# Nanobody variants against the molybdopterin synthase sulfur carrier subunit

The target is the molybdopterin synthase sulfur carrier subunit from Eubacteriales.

Target sequence: MTVKFFAYLREKDFAGTKELTCPPAPTVRALGEALCERFGPKFRAEFFSPTGAELGEKIIVMVNGRRVEFLSGLDTPLKDSDTVQIFPVVAGG

Starting nanobody, numbered sequentially along the chain: EVQLVESGGGLVQPGRSLTLSCAASGFPLEDNEAGWYRQAPGKQRELVAAIMGERPDYADSVKGRFTISRDNAKNSIYLQMNSLRPEDTALYYCALELADTDGDYQWIVRYWGQGTQVTVSS

The two are predicted to dock like this:
């Protein structure tokens, strides 16, 4: 499966790449845990809420161009053919 | 500057309807994702509905009952809430999410309104 990173998530302190080909993960949560293990605590702090129960508030995760909030959130099932996009969100003003 | 002003909240009985409005100024809503979030007491803010171009999308909990729409001439979005239930009680926020694209360096800038209260109680 393909994971795409945007903006500052491409920096070496985070993912260090624009795109990554991963072994299939069964859910967005499982993918997130694998990415956090690969990239370390700065990536984890962005990807998950402090409790780990939800996605971090500073990112948007899409599966095939649809926000996971309109799917099953962290429990959204993934297929090997899926593309996951991870965008950072910054406050306006 | 971008400003979002919500209105239309209130106290209603279960099964009734409300229409929320969000007027944006300082930036056109056209061609950007805009949506409604809600936050019940003691819970995190959750995305309820969003619209990008002419494509609406909804959380499962409101699908079939809520309709999001946009009026570009008034630079506003609306949330038509039908068949309201007590669990729809929340502070409803309008949000505007601008995709800032500088080549392929993409991020999202999000602006919030102040919120409008919806209370569904008999």
């Amino acid at each position: 499966m393909t994971v795409k990173f945007f903006a500052y998530l491409r920096e070496k302190d985070f993912a260090g790449t624009k795109e990554l080909t991963c072994p299939p993960a069964p859910t967005v949560r499982a993918l997130g845990e694998a990415l956090c293990e690969r990239f370390g605590p700065k990536f984890r702090a962005e990807f998950f809420s402090p409790t780990g129960a939800e996605l971090g508030e500073k990112i948007i995760v899409m599966v095939n161009g649809r926000r996971v909030e309109f799917l099953s959130g962290l429990d959204t099932p993934l297929k090997d053919s899926d593309t996951v996009q991870i965008f950072p969100v910054v406050a306006g003003g | 500057e971008v400003q979002l002003v919500e209105s239309g909240g209130g106290l209603v009985q279960p099964g009734r309807s409300l229409t929320l409005s969000c007027a944006a100024s300082g930036f056109p809503l056209e061609d950007n994702e805009a949506g409604w979030y809600r936050q019940a007491p003691g819970k995190q803010r959750e995305l309820v509905a969003a619209i990008m171009g002419e494509r609406p999308d909804y959380a499962d909990s409101v699908k079939g009952r809520f309709t999001i729409s946009r009026d570009n001439a008034k630079n506003s979005i609306y949330l038509q809430m039908n068949s309201l239930r007590p669990e729809d009680t929340a502070l409803y926020y309008c949000a505007l999410e601008l995709a800032d694209t500088d080549g392929d360096y993409q991020w999202i800038v999000r602006y919030w309104g102040q919120g409008t209260q919806v209370t569904v109680s008999s």

All structures and binding outcomes here are computed predictions, not measurements.

## CDR3 beside target Ala7 and Arg10

The first variant changes binder Tyr105 to Asn. The tyrosine rests against target Ala7 and hydrogen-bonds to the Tyr8 backbone. For this replacement, the model expects binding to rise. Asn105 hydrogen-bonds to target Arg10 and the Ala7 backbone, while binder Gln106 trades a backbone bond with Ala7 for contact with target Phe87. A compact amide may suit this loop's polar groups. The variant becomes the current lead.

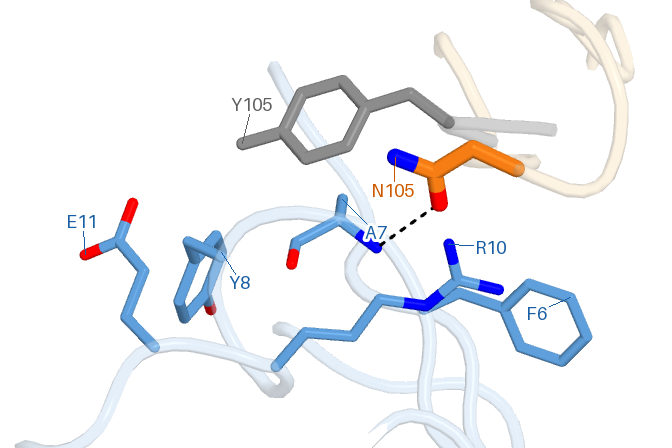
Tyr105 to Asn, with the old side chain gray, the new one orange, and target residues including Ala7, Tyr8 and Arg10 blue. Here and below, any dashes link polar atoms that lie close in one sampled model; some don't hold up in repeat predictions, and the text doesn't count them.

Binder Tyr58 to Phe and Asn105 to Gly come together. Tyr58, in CDR2, only grazes target Phe70, whereas Asn105 engages Ala7 and Arg10. The pair reads as a predicted loss for binding. Phe58 stays marginal and Gly105 has no stable target contact, although binder Trp107 gains target Pro88. The missing amide is a plausible cause, but neither replacement is isolated.

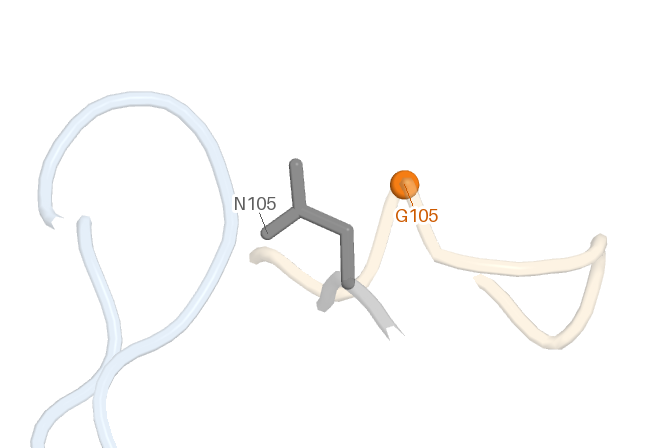
Asn105 to Gly, with the earlier binder superimposed on the new pose.

## Around target Val90, Arg66 and Arg67

Binder Val109 to Phe alters a side chain lying against target Val90. The variant's predicted grip is far looser than the current lead's. No reliable bound arrangement emerges, so new contacts cannot be assigned. The ring may be too bulky beside this target strand.

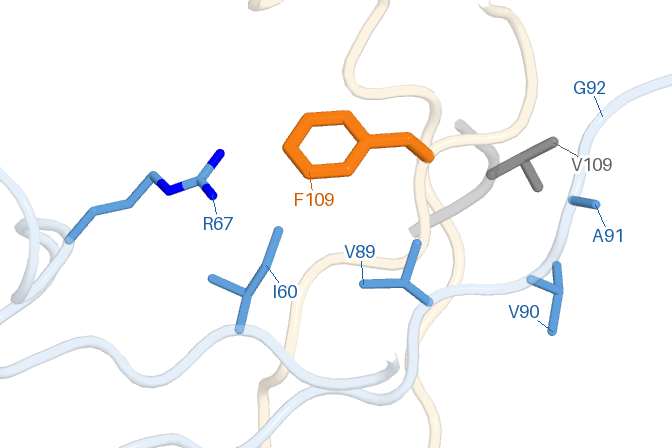
Val109 to Phe, overlaid on the earlier pose near target Val89, Val90 and Ala91.

Binder Glu97 to Asp shortens an acid that forms a salt bridge with target Arg67. Predicted affinity is greatly diminished relative to the current lead. The complex cannot be modeled with confidence. Since the charge is unchanged, the reach of glutamate probably matters.

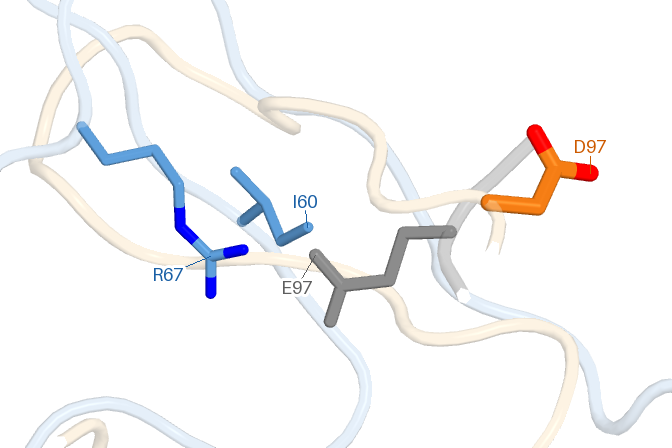
Glu97 to Asp, overlaid on the earlier pose with target Ile60 and Arg67.

Here binder Asp57 to Ile and Asn105 to Asp are examined. Asp57 pairs with target Arg66 and touches Phe70, while Asn105 bonds to target Ala7 and Arg10. Predicted binding is sharply reduced. The binder's placement is uncertain, and although isoleucine cannot form a salt bridge, either replacement could be responsible.

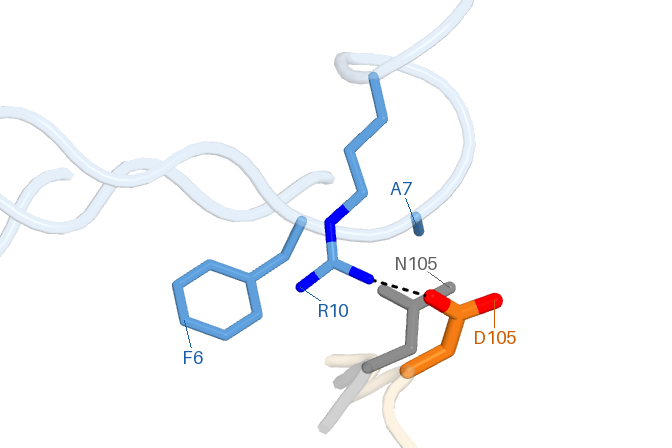
Asn105 to Asp, with target Phe6, Ala7 and Arg10.

## The hydrophobic strand surface and the body of CDR3

Binder Ile108 to Trp enlarges a residue that covers target Ile60, Phe87 and Val89 and pairs its backbone with Pro88 and Val90. The predicted consequence is strengthened binding. Trp108 keeps these interactions and reaches target Met62, while binder Trp107 adds contact with Pro88. The indole probably covers this nonpolar patch more fully. Trp108 joins Asn105 in the current lead.

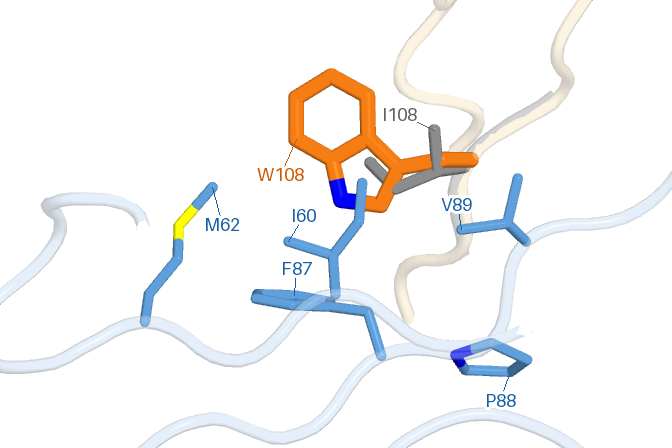
Ile108 to Trp, with target Ile60, Met62, Phe87, Pro88 and Val89.

Binder Leu98 to Ile and Asp100 to Val affect CDR3 residues with no persistent target contact. For this pair, the model expects binding to rise. Neither new residue engages the target steadily, so contacts do not explain the gain, though an effect on loop shape is possible. Both are carried into the current lead.

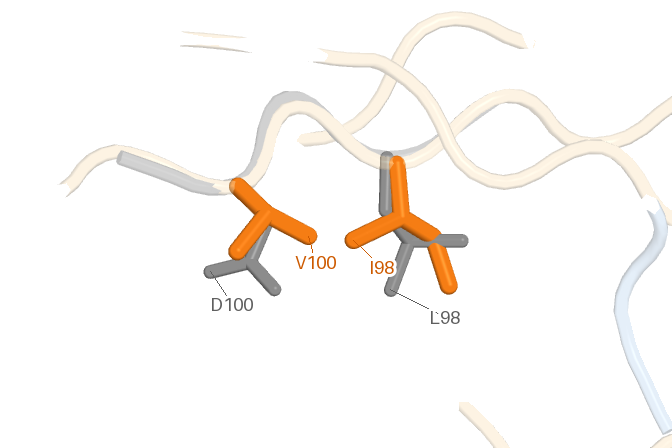
Leu98 to Ile and Asp100 to Val, with no target residue near enough to show.

Binder Asn105 to Tyr and Trp108 to Ile restore the starting residues. In the current lead, Asn105 bonds to the target Ala7 backbone and leans on Arg10, while Trp108 spans the nonpolar patch. The combination amounts to a large predicted loss. Tyr105 touches only Ala7, Ile108 misses target Met62 and Phe87, and binder Gln106 leaves target Phe6. Both reversals probably contribute, given the earlier single replacements.

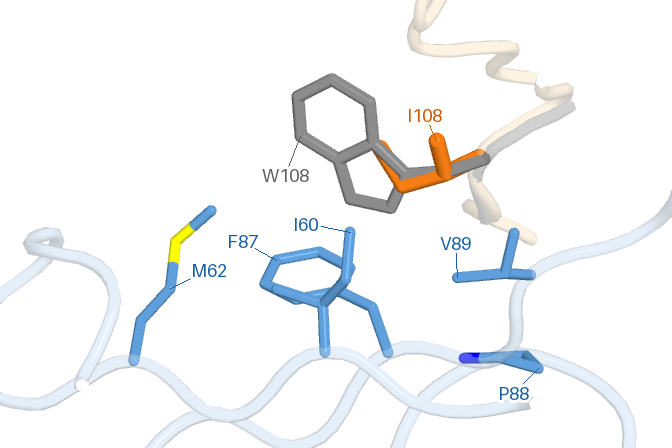
Trp108 to Ile, with target Ile60, Met62, Phe87 and Val89.

## CDR2 and the CDR3 strand pairing

Binder Asp57 to His replaces the acid that meets target Arg66 and Phe70. This variant's modeled grip is looser than before. His57 keeps the Phe70 contact but forms no salt bridge, which suggests that negative charge matters here. Binder Lys63 no longer sits near the like-charged Arg66, but any relief appears insufficient.

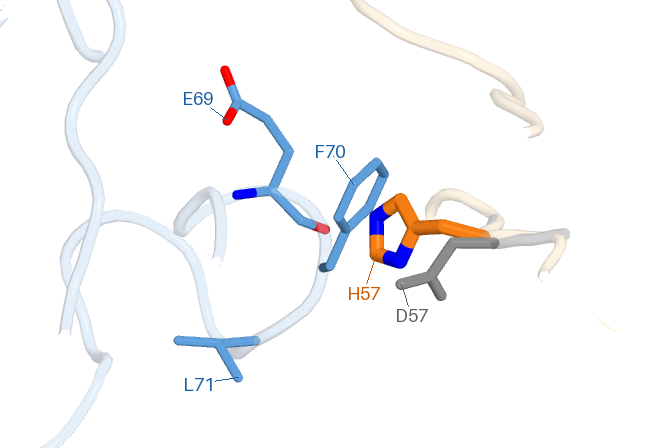
Asp57 to His near target Glu69, Phe70 and Leu71, with the earlier binder superimposed on the new pose.

Binder Asn105 to Gln, beside target Ala7 and Arg10, is combined with Arg110 to Val. In the current lead, Arg110 hydrogen-bonds to the target Glu57 backbone, lies against Val89 near the like-charged Arg67, and pairs its backbone with Val90 and Gly92. Computed affinity is greatly diminished. Gln105 preserves the asparagine's contacts, whereas Val110 keeps the packing and backbone pairing but loses the Glu57 bond. This points toward position 110 without isolating it.

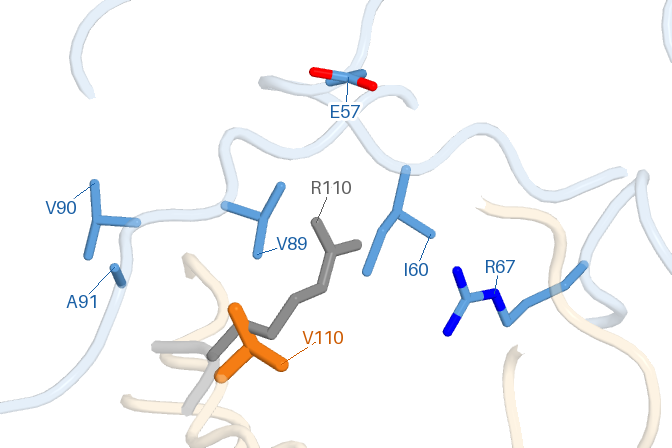
Arg110 to Val, with target Glu57, Arg67, Val89 and Val90.

Here binder Asp57 to Leu and Asn105 to Arg are examined, altering the partners of target Arg66 and Phe70, and of Ala7 and Arg10, respectively. Predicted binding is much reduced. Leu57 retains only Phe70, and Arg105 finds no lasting contact, perhaps because target Arg10 repels it. The binder also shifts, its Tyr37 and Leu47 leaving target Arg67 and its Gln44 losing a bond to the target Leu55 backbone. Each replacement's share is unresolved.

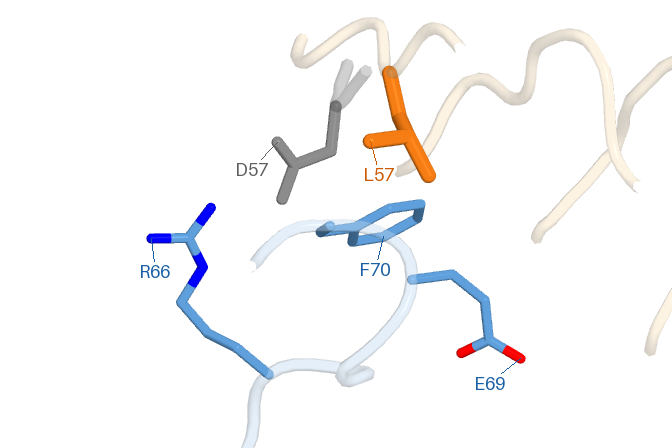
Asp57 to Leu, with target Arg66, Glu69 and Phe70.

Binder Arg110 to Trp changes only the residue linking target Glu57 with the stretch from Val89 to Gly92. The expected consequence is greatly weakened binding. Trp110 keeps the backbone pairing and Val89 contact and adds target Ile60, but lacks the Glu57 bond. That polar interaction seems to outweigh both extra packing and the removal of a positive charge near target Arg67.

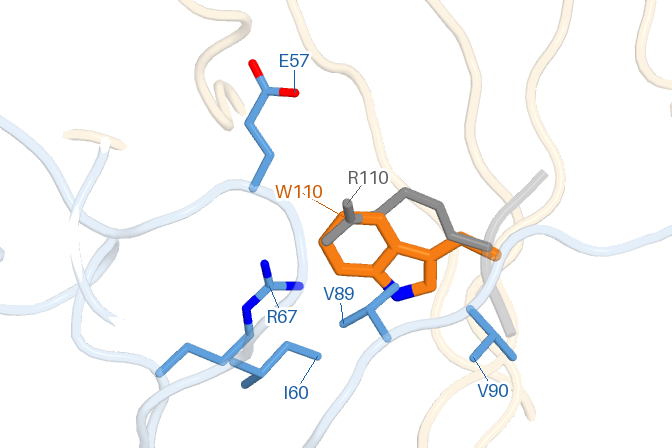
Arg110 to Trp, with target Glu57, Ile60, Arg67 and Val89.

Binder Gln106 to Met accompanies Arg110 to Met. Gln106 touches target Phe6 and Phe87, and Arg110 supplies the Glu57 bond alongside its strand contacts. For this pair, the model expects binding to fall steeply. Both methionines preserve the packing, but the Glu57 bond disappears. Binder Glu33 also loses its salt bridge to target Arg67, and binder Gln44 no longer rests on target Glu54. The result fits a need for Arg110, though Met106 may contribute.

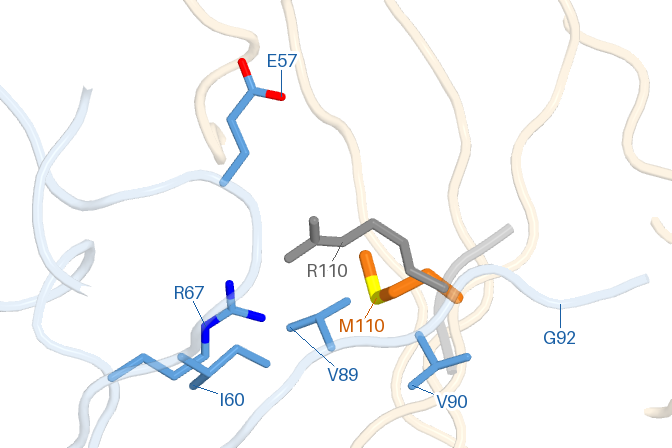
Arg110 to Met, with target Glu57, Arg67, Val89 and Gly92.

Binder Val109 to Ile adds a carbon to the side chain facing target Val90. The replacement reads as essentially neutral for predicted binding. Ile109 makes the same contact, suggesting room for a small branched residue where phenylalanine fares poorly. The current lead keeps valine.

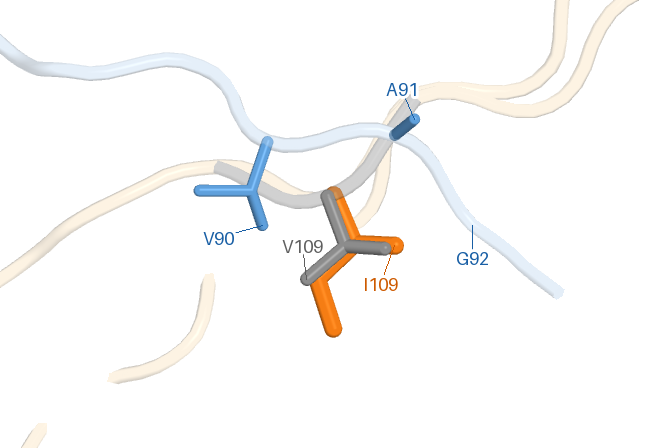
Val109 to Ile, with target Val90, Ala91 and Gly92.

## Around target Phe6, Ala7 and Phe70

Binder Asn105 to Tyr, now alone, replaces the amide that contacts target Ala7 and Arg10. Predicted affinity is diminished relative to the current lead. Tyr105 touches Ala7 and bonds to the target Tyr8 backbone but leaves Arg10, and binder Gln106 loses target Phe6. Asparagine again appears the better fit. The loss is smaller than when Trp108 is also reverted, supporting a separate contribution from the tryptophan.

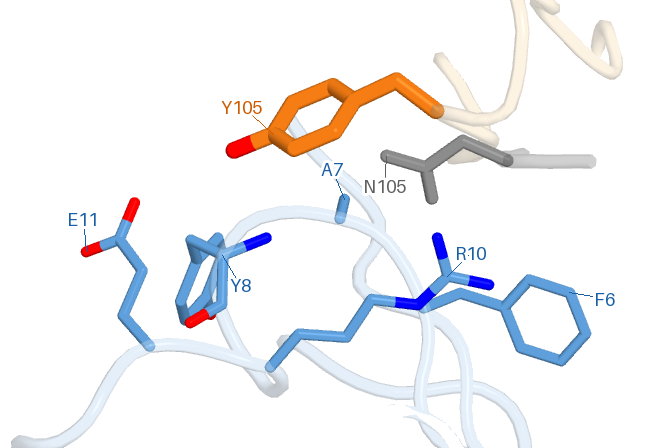
Asn105 to Tyr, with target Phe6, Ala7, Tyr8 and Arg10.

Binder Asp57 to Phe is paired with Gln106 to Leu. Asp57 contacts target Arg66 and Phe70, and Gln106 contacts target Phe6 and Phe87. The computed consequence is weakened binding. Both new residues keep their aromatic partners, and Leu106 adds a backbone bond with target Ala7. Binder Trp107 gains target Tyr8 and Val90, and Trp108 gains target Arg67. However, the Arg66 salt bridge is lost, along with some packing by binder Gln44 and Leu47. These losses may outweigh the additions, although the replacements are not separated.

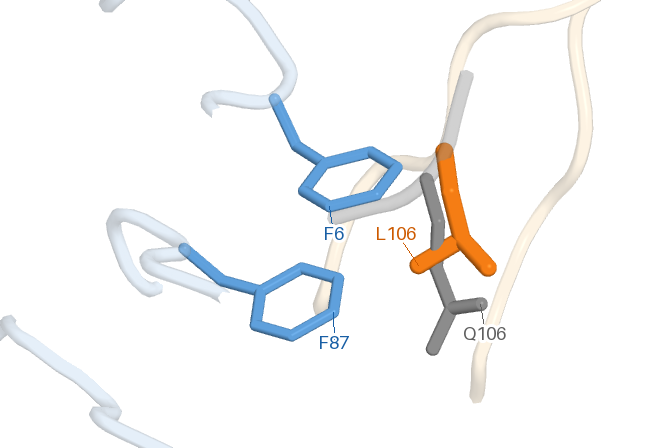
Gln106 to Leu, with target Phe6 and Phe87.

## The interface as a whole

The best design carries Tyr105 to Asn, Ile108 to Trp, Leu98 to Ile and Asp100 to Val. It is predicted to bind far better than the starting nanobody, and its interface is modeled with confidence.

Final sequence: EVQLVESGGGLVQPGRSLTLSCAASGFPLEDNEAGWYRQAPGKQRELVAAIMGERPDYADSVKGRFTISRDNAKNSIYLQMNSLRPEDTALYYCALEIAVTDGDNQWWVRYWGQGTQVTVSS

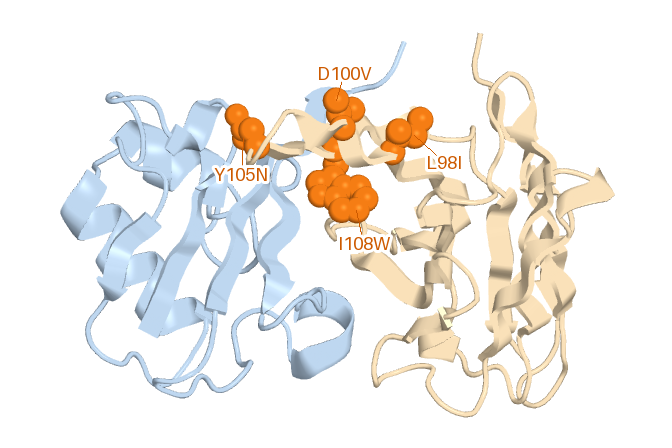
The final complex, with the target pale blue, the binder pale orange and side chains that differ from the start as orange spheres.

The predictions favor a CDR3 whose backbone, at binder positions 108 and 110, pairs with the target stretch from Pro88 to Gly92. Along it, they prefer tryptophan at 108 over the nonpolar patch, valine or isoleucine at 109, and arginine at 110 reaching the target Glu57 backbone. Asparagine is preferred at 105, beside target Ala7 and Arg10. Binder Ile98 and Val100 are favored as a pair, for reasons the contacts leave open.

The predictions also favor acids opposite the target's adjacent arginines, with binder Asp57 facing Arg66 and Glu97 facing Arg67. Every variant lacking Asp57 fares worse. The changes to avoid, according to the models, are removing that charge, shortening Glu97, placing a bulky ring at 109 and exchanging Arg110 for a hydrophobic residue. Added packing is favored where it preserves these polar anchors.